User: The target is a predicted nucleic acid-binding protein from Bacteroidota that contains a PIN domain: MSLTGSREYSIVITDTSCFITLDKIGAFDVLRKAFSHIATTPEIQEEFGSELPEWIEIRPVQDHTLKEVFKETVDAGEASAIALAMETSNAVLIIDDLKGRKLASKMALSFMGTLSLLVKAKEYGVIPSIKPYIEKIQATNFRIAPSLVDLVLERTGEK

The starting design is an 85-residue minibinder: MSDEVISKEELRRLLRKYIDPQEARNVAFDLAAILGIKDAEKFYKQLDEVMKEFYEMIGAEAEYQEILRSREEFRRLVEAYERQQ

Where does it sit on the target?

Model: Binder helix 2 lies across target L98, R101, F111 and L148. Helix 3 meets the stretch from target S105 to F111, and helix 4 rests against target L66, V69, K106 and M107. All structures and binding effects here are computed estimates, untested by experiment.

User: After R25F+K38F+Y44L, does the binder attach better?

Model: No, it is predicted to attach far less well. In the starting design, binder Y44 lies against target S105 and F111 and hydrogen-bonds to the backbone of target L109, while binder R25 and K38 only graze the surface. The variant has no reliable modeled placement, so the damage cannot be traced to a contact. The starting design remains the parent sequence, the one each variant is built from and compared with.

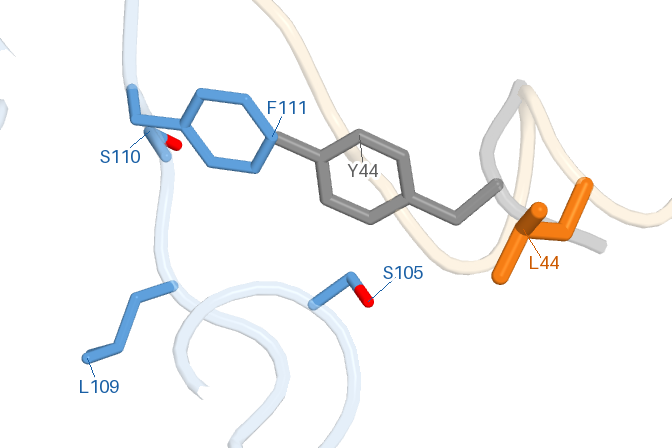
Y44L beside target S105, L109 and F111, with the old side chain gray, the new one orange and target residues blue. Only one of the repeated predictions is pictured each time, with dashes for its possible hydrogen bonds; a bond that most other predictions lack is treated as absent in the text.

User: Any binding benefit from Q22E+R71E?

Model: Yes, a predicted benefit. Binder E22 keeps the glutamine's contact with target L98 and adds a salt bridge to target K102. In helix 4, binder R71 sets a positive charge against target K106, whereas E71 forms a salt bridge with it, as binder D48 now does too. Acids appear to suit this lysine-bearing helix, though neither substitution can take the credit alone. Both enter the parent sequence.

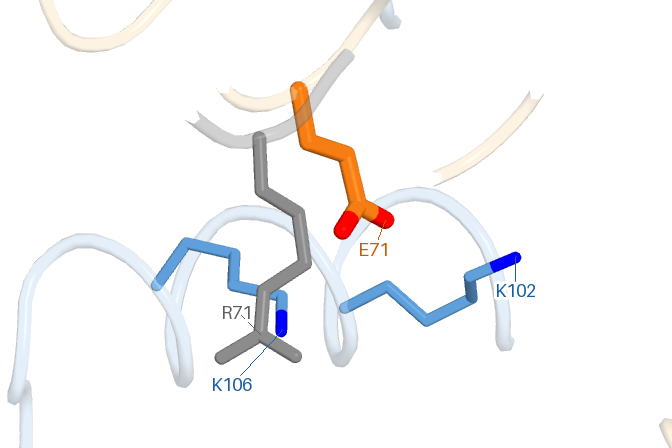
R71E with target K102 and K106.

User: Gain, loss or no change from R25F+K38F?

Model: A large predicted loss. Binder R25 touches target L98 and K102, despite sharing the lysine's charge, and binder K38, in a loop, just brushes target S2. With both phenylalanines, no dependable complex emerges, so the cause is unclear. This pair is evidently harmful even with binder Y44 intact, and is left out.

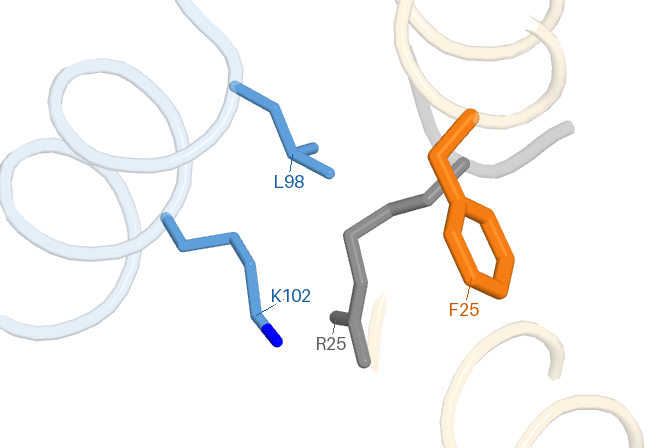
R25F near target L98 and K102.

User: Would you keep the V78K variant or drop it?

Model: Keep it; predicted binding improves, and it becomes the parent sequence. Valine and lysine both contact target M107 from helix 4, so that contact does not explain the gain. Nearby, binder Y81 picks up target M86, and binder F74 trades target V69 and F70 for K106. The benefit may come from the helix settling differently.

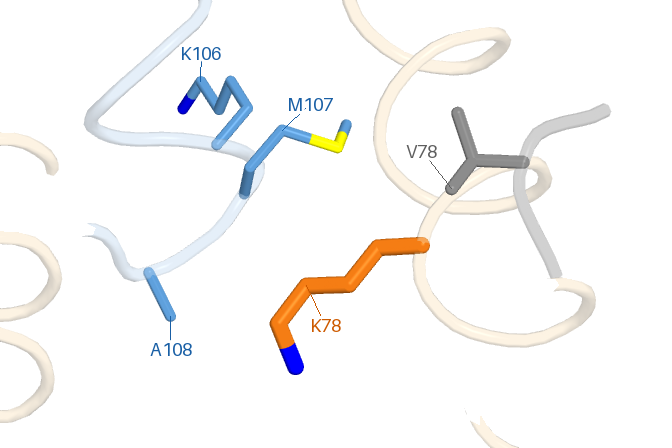
V78K with target K106, M107 and A108, the old binder laid onto the new pose.

User: True or false: compared with the parent sequence, L31I+E41D+L77F changes binding very little.

Model: False; modeled binding deteriorates. Binder I31 keeps target L151 and adds L148, and binder F77 keeps target V69 and adds L66. The shorter binder D41 loses the glutamate's contact with target A108. Meanwhile target K106 loses binder F74 and has the positive binder R25 close by. Added packing does not guarantee a better design, and none of the three can be singled out. The parent sequence stays.

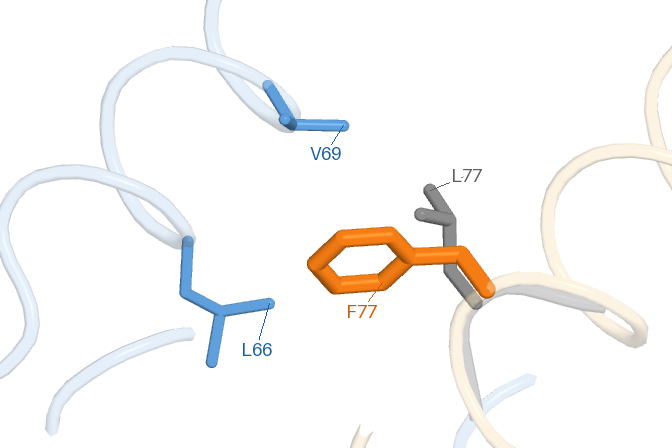
L77F beside target L66 and V69.

User: Does the binder attach better with E22V+V27L+Y81L?

Model: No, it is expected to attach much less well. Binder V22 still touches target L98 but cannot form the salt bridge to target K102. Binder L81 retains target L66 but gives up the tyrosine's packing and backbone hydrogen bond with target M86. Binder L27 meets target L148 more fully than valine does, yet binder I34 leaves target S116 and V119. These losses plausibly outweigh the new packing, and the variant is set aside.

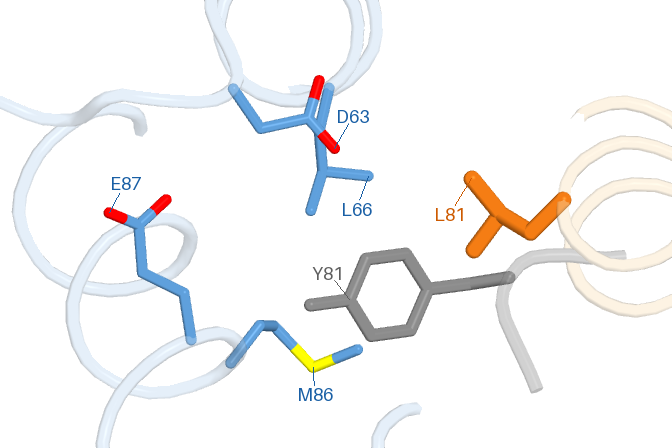
Y81L with target D63, L66, M86 and E87.

User: Any benefit from E41D alone?

Model: No predicted benefit, and no harm. Here both acids touch target A108, so the shorter one seems tolerated. This suggests that the loss with L31I+E41D+L77F involves the other substitutions or their combination. The parent sequence retains E41.

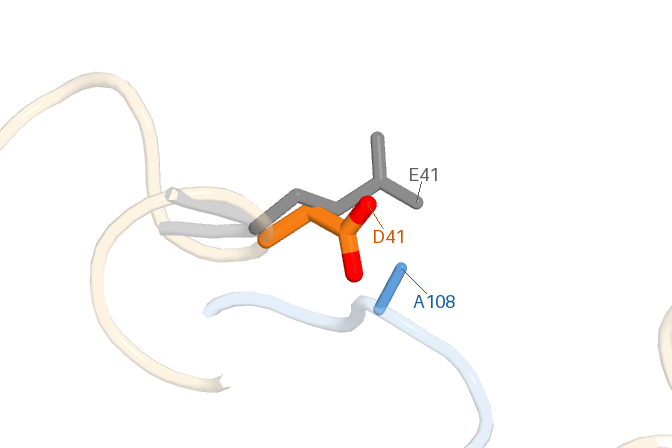
E41D next to target A108.

User: Gain, loss or no change from F29Q+Y44S+K78I?

Model: A computed loss, and a large one. Binder F29 spans target L98, R101, S105 and F111, of which glutamine keeps only F111. Binder S44 has no lasting contact in place of the tyrosine's packing and hydrogen bond, and binder I78 leaves target M107. The salt bridges from binder D48 and E71 to target K106 also disappear. Removing two aromatic rings probably hollows out the center of the interface, although the three effects are not separated. None is carried forward.

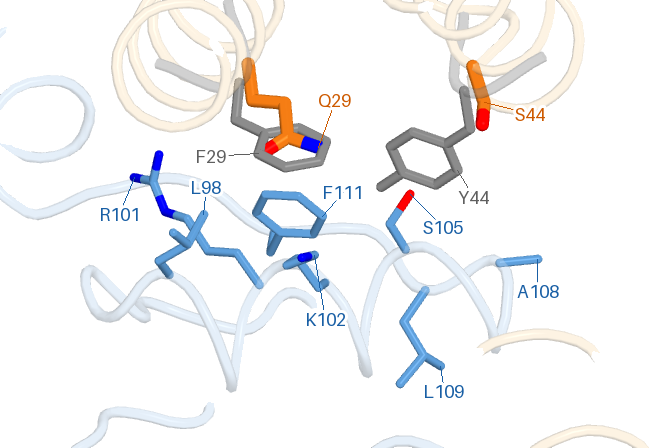
F29Q+Y44S among target L98, R101, S105, L109 and F111.

User: Keep or drop R25V?

Model: Drop it; predicted binding suffers. Valine removes the positive charge beside target K102, but also the arginine's packing there, and touches target L98 instead. Binder E41 and Y44 both lose target A108. The long side chain may help seat the binder by more than its charge costs, but the contacts do not settle this.

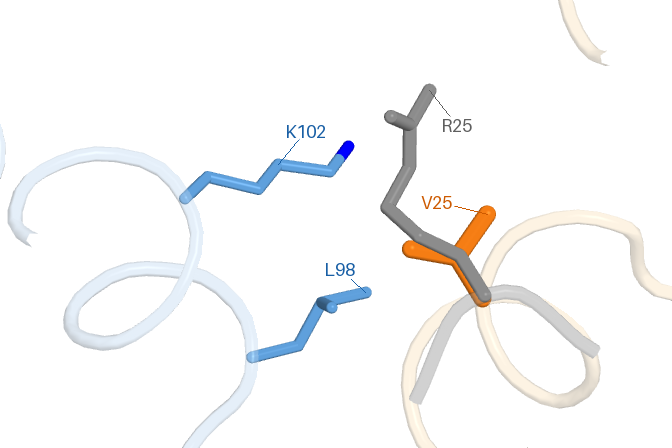
R25V with target L98 and K102.

User: True or false: D30N makes little difference to binding.

Model: False; binding is predicted to weaken. Binder D30 forms a salt bridge with target R101. Asparagine, similar in size but neutral, keeps the contact with target L148 and offers the arginine only a hydrogen bond. The backbone hydrogen bond from binder N26 to target R101 is also lost. The charge itself seems to matter, and D30 stays in the parent sequence.

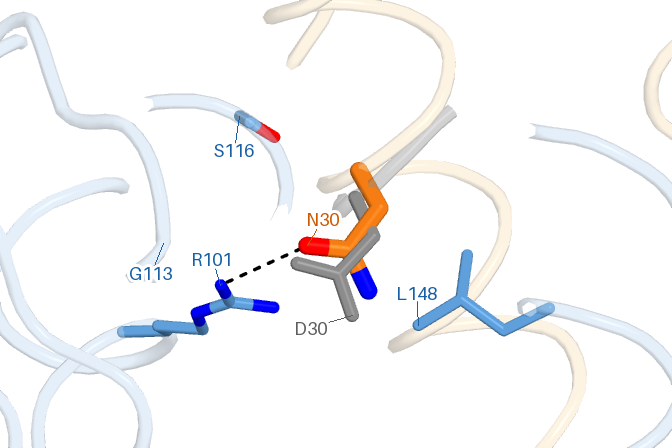
D30N with target R101, S116 and L148.

User: After N26Q+L31I+F74I, does the binder attach better?

Model: Yes, it is predicted to attach better. Binder Q26, one carbon longer than asparagine, still touches target L98 and hydrogen-bonds to target R101. It loses its own backbone bond to that arginine but reaches the backbone of target D96. Binder I31 again adds target L148 to L151, while binder I74 keeps target L103 and K106 and lets go of T73. A closer fit along helix 2 is a plausible reason, but no substitution is isolated, and L31I also appears in a weaker variant. All three join the parent sequence.

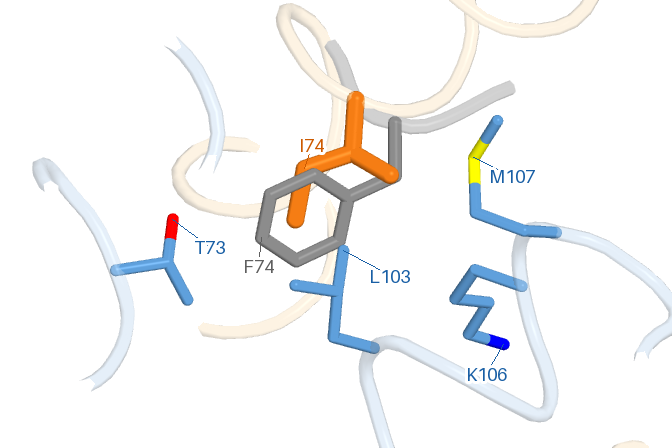
F74I with target T73, L103, K106 and M107.

User: Any binding benefit from E71R?

Model: None. It is a severe predicted liability. Binder R71 still lies against target K106, but the glutamate's salt bridge is replaced by two neighboring positive charges. Because this reverses just one half of Q22E+R71E, it supports charge pairing as the reason position 71 matters. E71 stays.

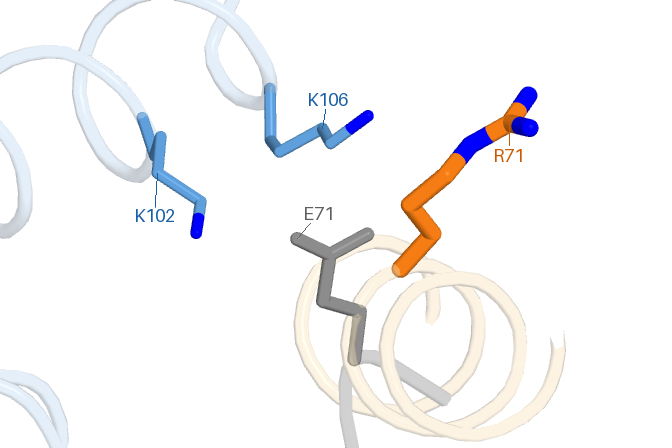
E71R near target K102 and K106.

User: Gain, loss or no change from Y44H?

Model: A large loss in modeled binding. Binder Y44 covers target S105, A108, L109 and F111 and hydrogen-bonds to the L109 backbone. Histidine instead hydrogen-bonds to target S105 and K106, leaving that loop behind. Its new polar contacts apparently cannot replace the tyrosine's reach and packing, so Y44 stays.

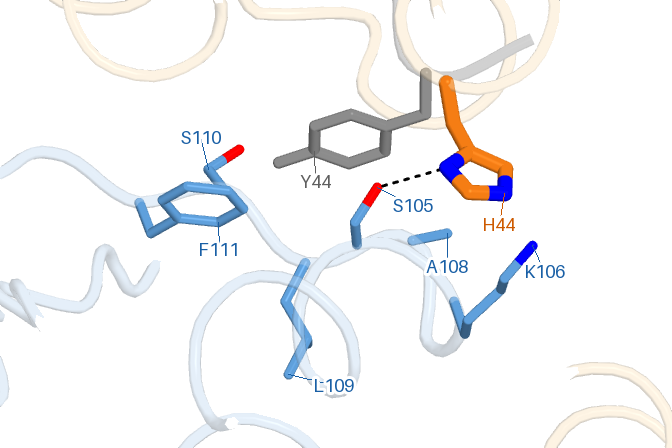
Y44H with target S105, K106, A108, L109 and F111.

User: Would you keep M1H+Q26M+I34K?

Model: Drop it; predicted binding suffers badly. In the parent sequence, binder M1 has no stable target contact, Q26 makes hydrogen bonds that methionine cannot reproduce, and I34 nestles among target S116, V119, L151 and V152. A lysine in that mostly nonpolar patch is likely to be costly. The variant cannot be placed with confidence, however, so each substitution's share is unknown.

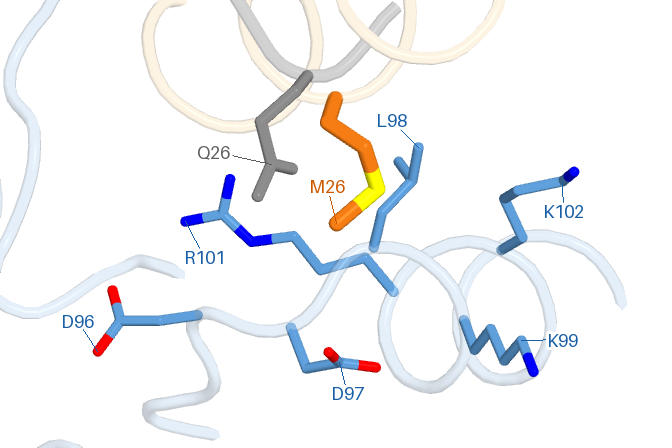
Q26M with target D96, L98 and R101, the variant laid onto the earlier design's pose.

User: True or false: L35E changes binding very little.

Model: True, according to the prediction. Binder L35 rests against target R155, whereas glutamate only skims it and forms no salt bridge. Opposite charges need a suitable geometry to pair, which this position may not offer. The parent sequence keeps L35.

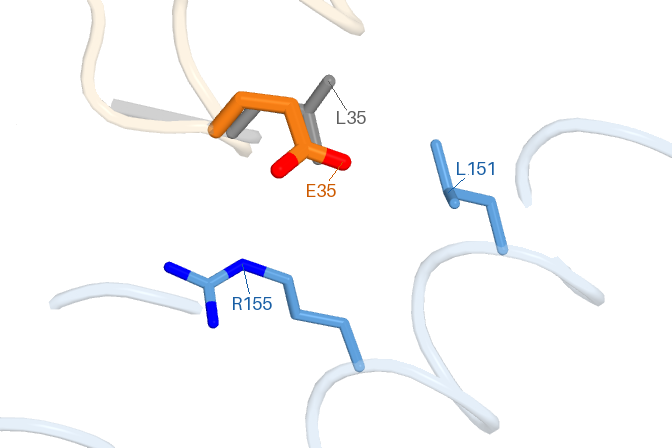
L35E beside target L151 and R155.

User: Does the binder attach better with Y44T?

Model: No, it is expected to attach less well. Binder T44 hydrogen-bonds to target S105 but lacks the tyrosine's contacts with target A108, L109 and F111, and binder E41 loses target A108 too. As with histidine, a smaller polar side chain seems unable to cover the loop, though the contacts do not explain why threonine costs less. Y44 is retained.

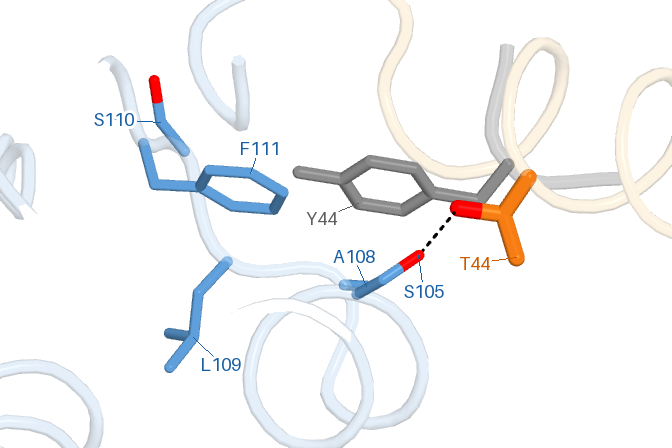
Y44T with target S105, A108, L109 and F111.

User: Which design ranks highest overall?

Model: The one carrying Q22E+N26Q+L31I+R71E+F74I+V78K. It is predicted to bind far better than the starting design, with a confidently modeled interface. Its sequence is: MSDEVISKEELRRLLRKYIDPEEARQVAFDIAAILGIKDAEKFYKQLDEVMKEFYEMIGAEAEYQEILRSEEEIRRLKEAYERQQ

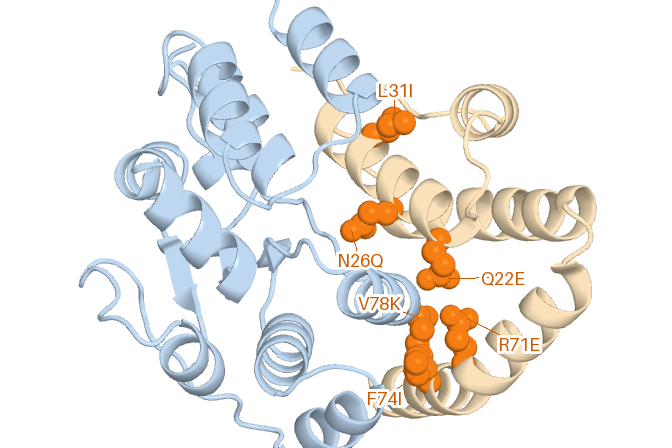
The whole final complex, with the target pale blue, the binder pale orange and side chains that differ from the start as orange spheres.

User: What does this target want from a binder?

Model: The predictions favor acids facing its basic helix: binder D30 for target R101, binder E71 and D48 for target K106, and binder E22 for target K102. Single substitutions support D30 and E71, while the others rest on contacts or combined changes. At the center, they favor tyrosine at binder position 44, covering the target loop and bonding to its backbone, and probably an aromatic ring at binder position 29.

With less certainty, they favor nonpolar side chains at binder positions 31 and 34 for the patch around target L151, a hydrogen-bonding glutamine at 26, and I74 and Y81 in binder helix 4. Lysine outranks valine at binder position 78, for unclear reasons, while E41D and L35E make little predicted difference.

They argue against a positive charge at binder position 71, neutralizing D30, shrinking Y44 and, probably, putting a charge at 34. They also favor leaving binder R25 in place: despite its like-charged neighbors on the target, every variant that replaces it ranks lower.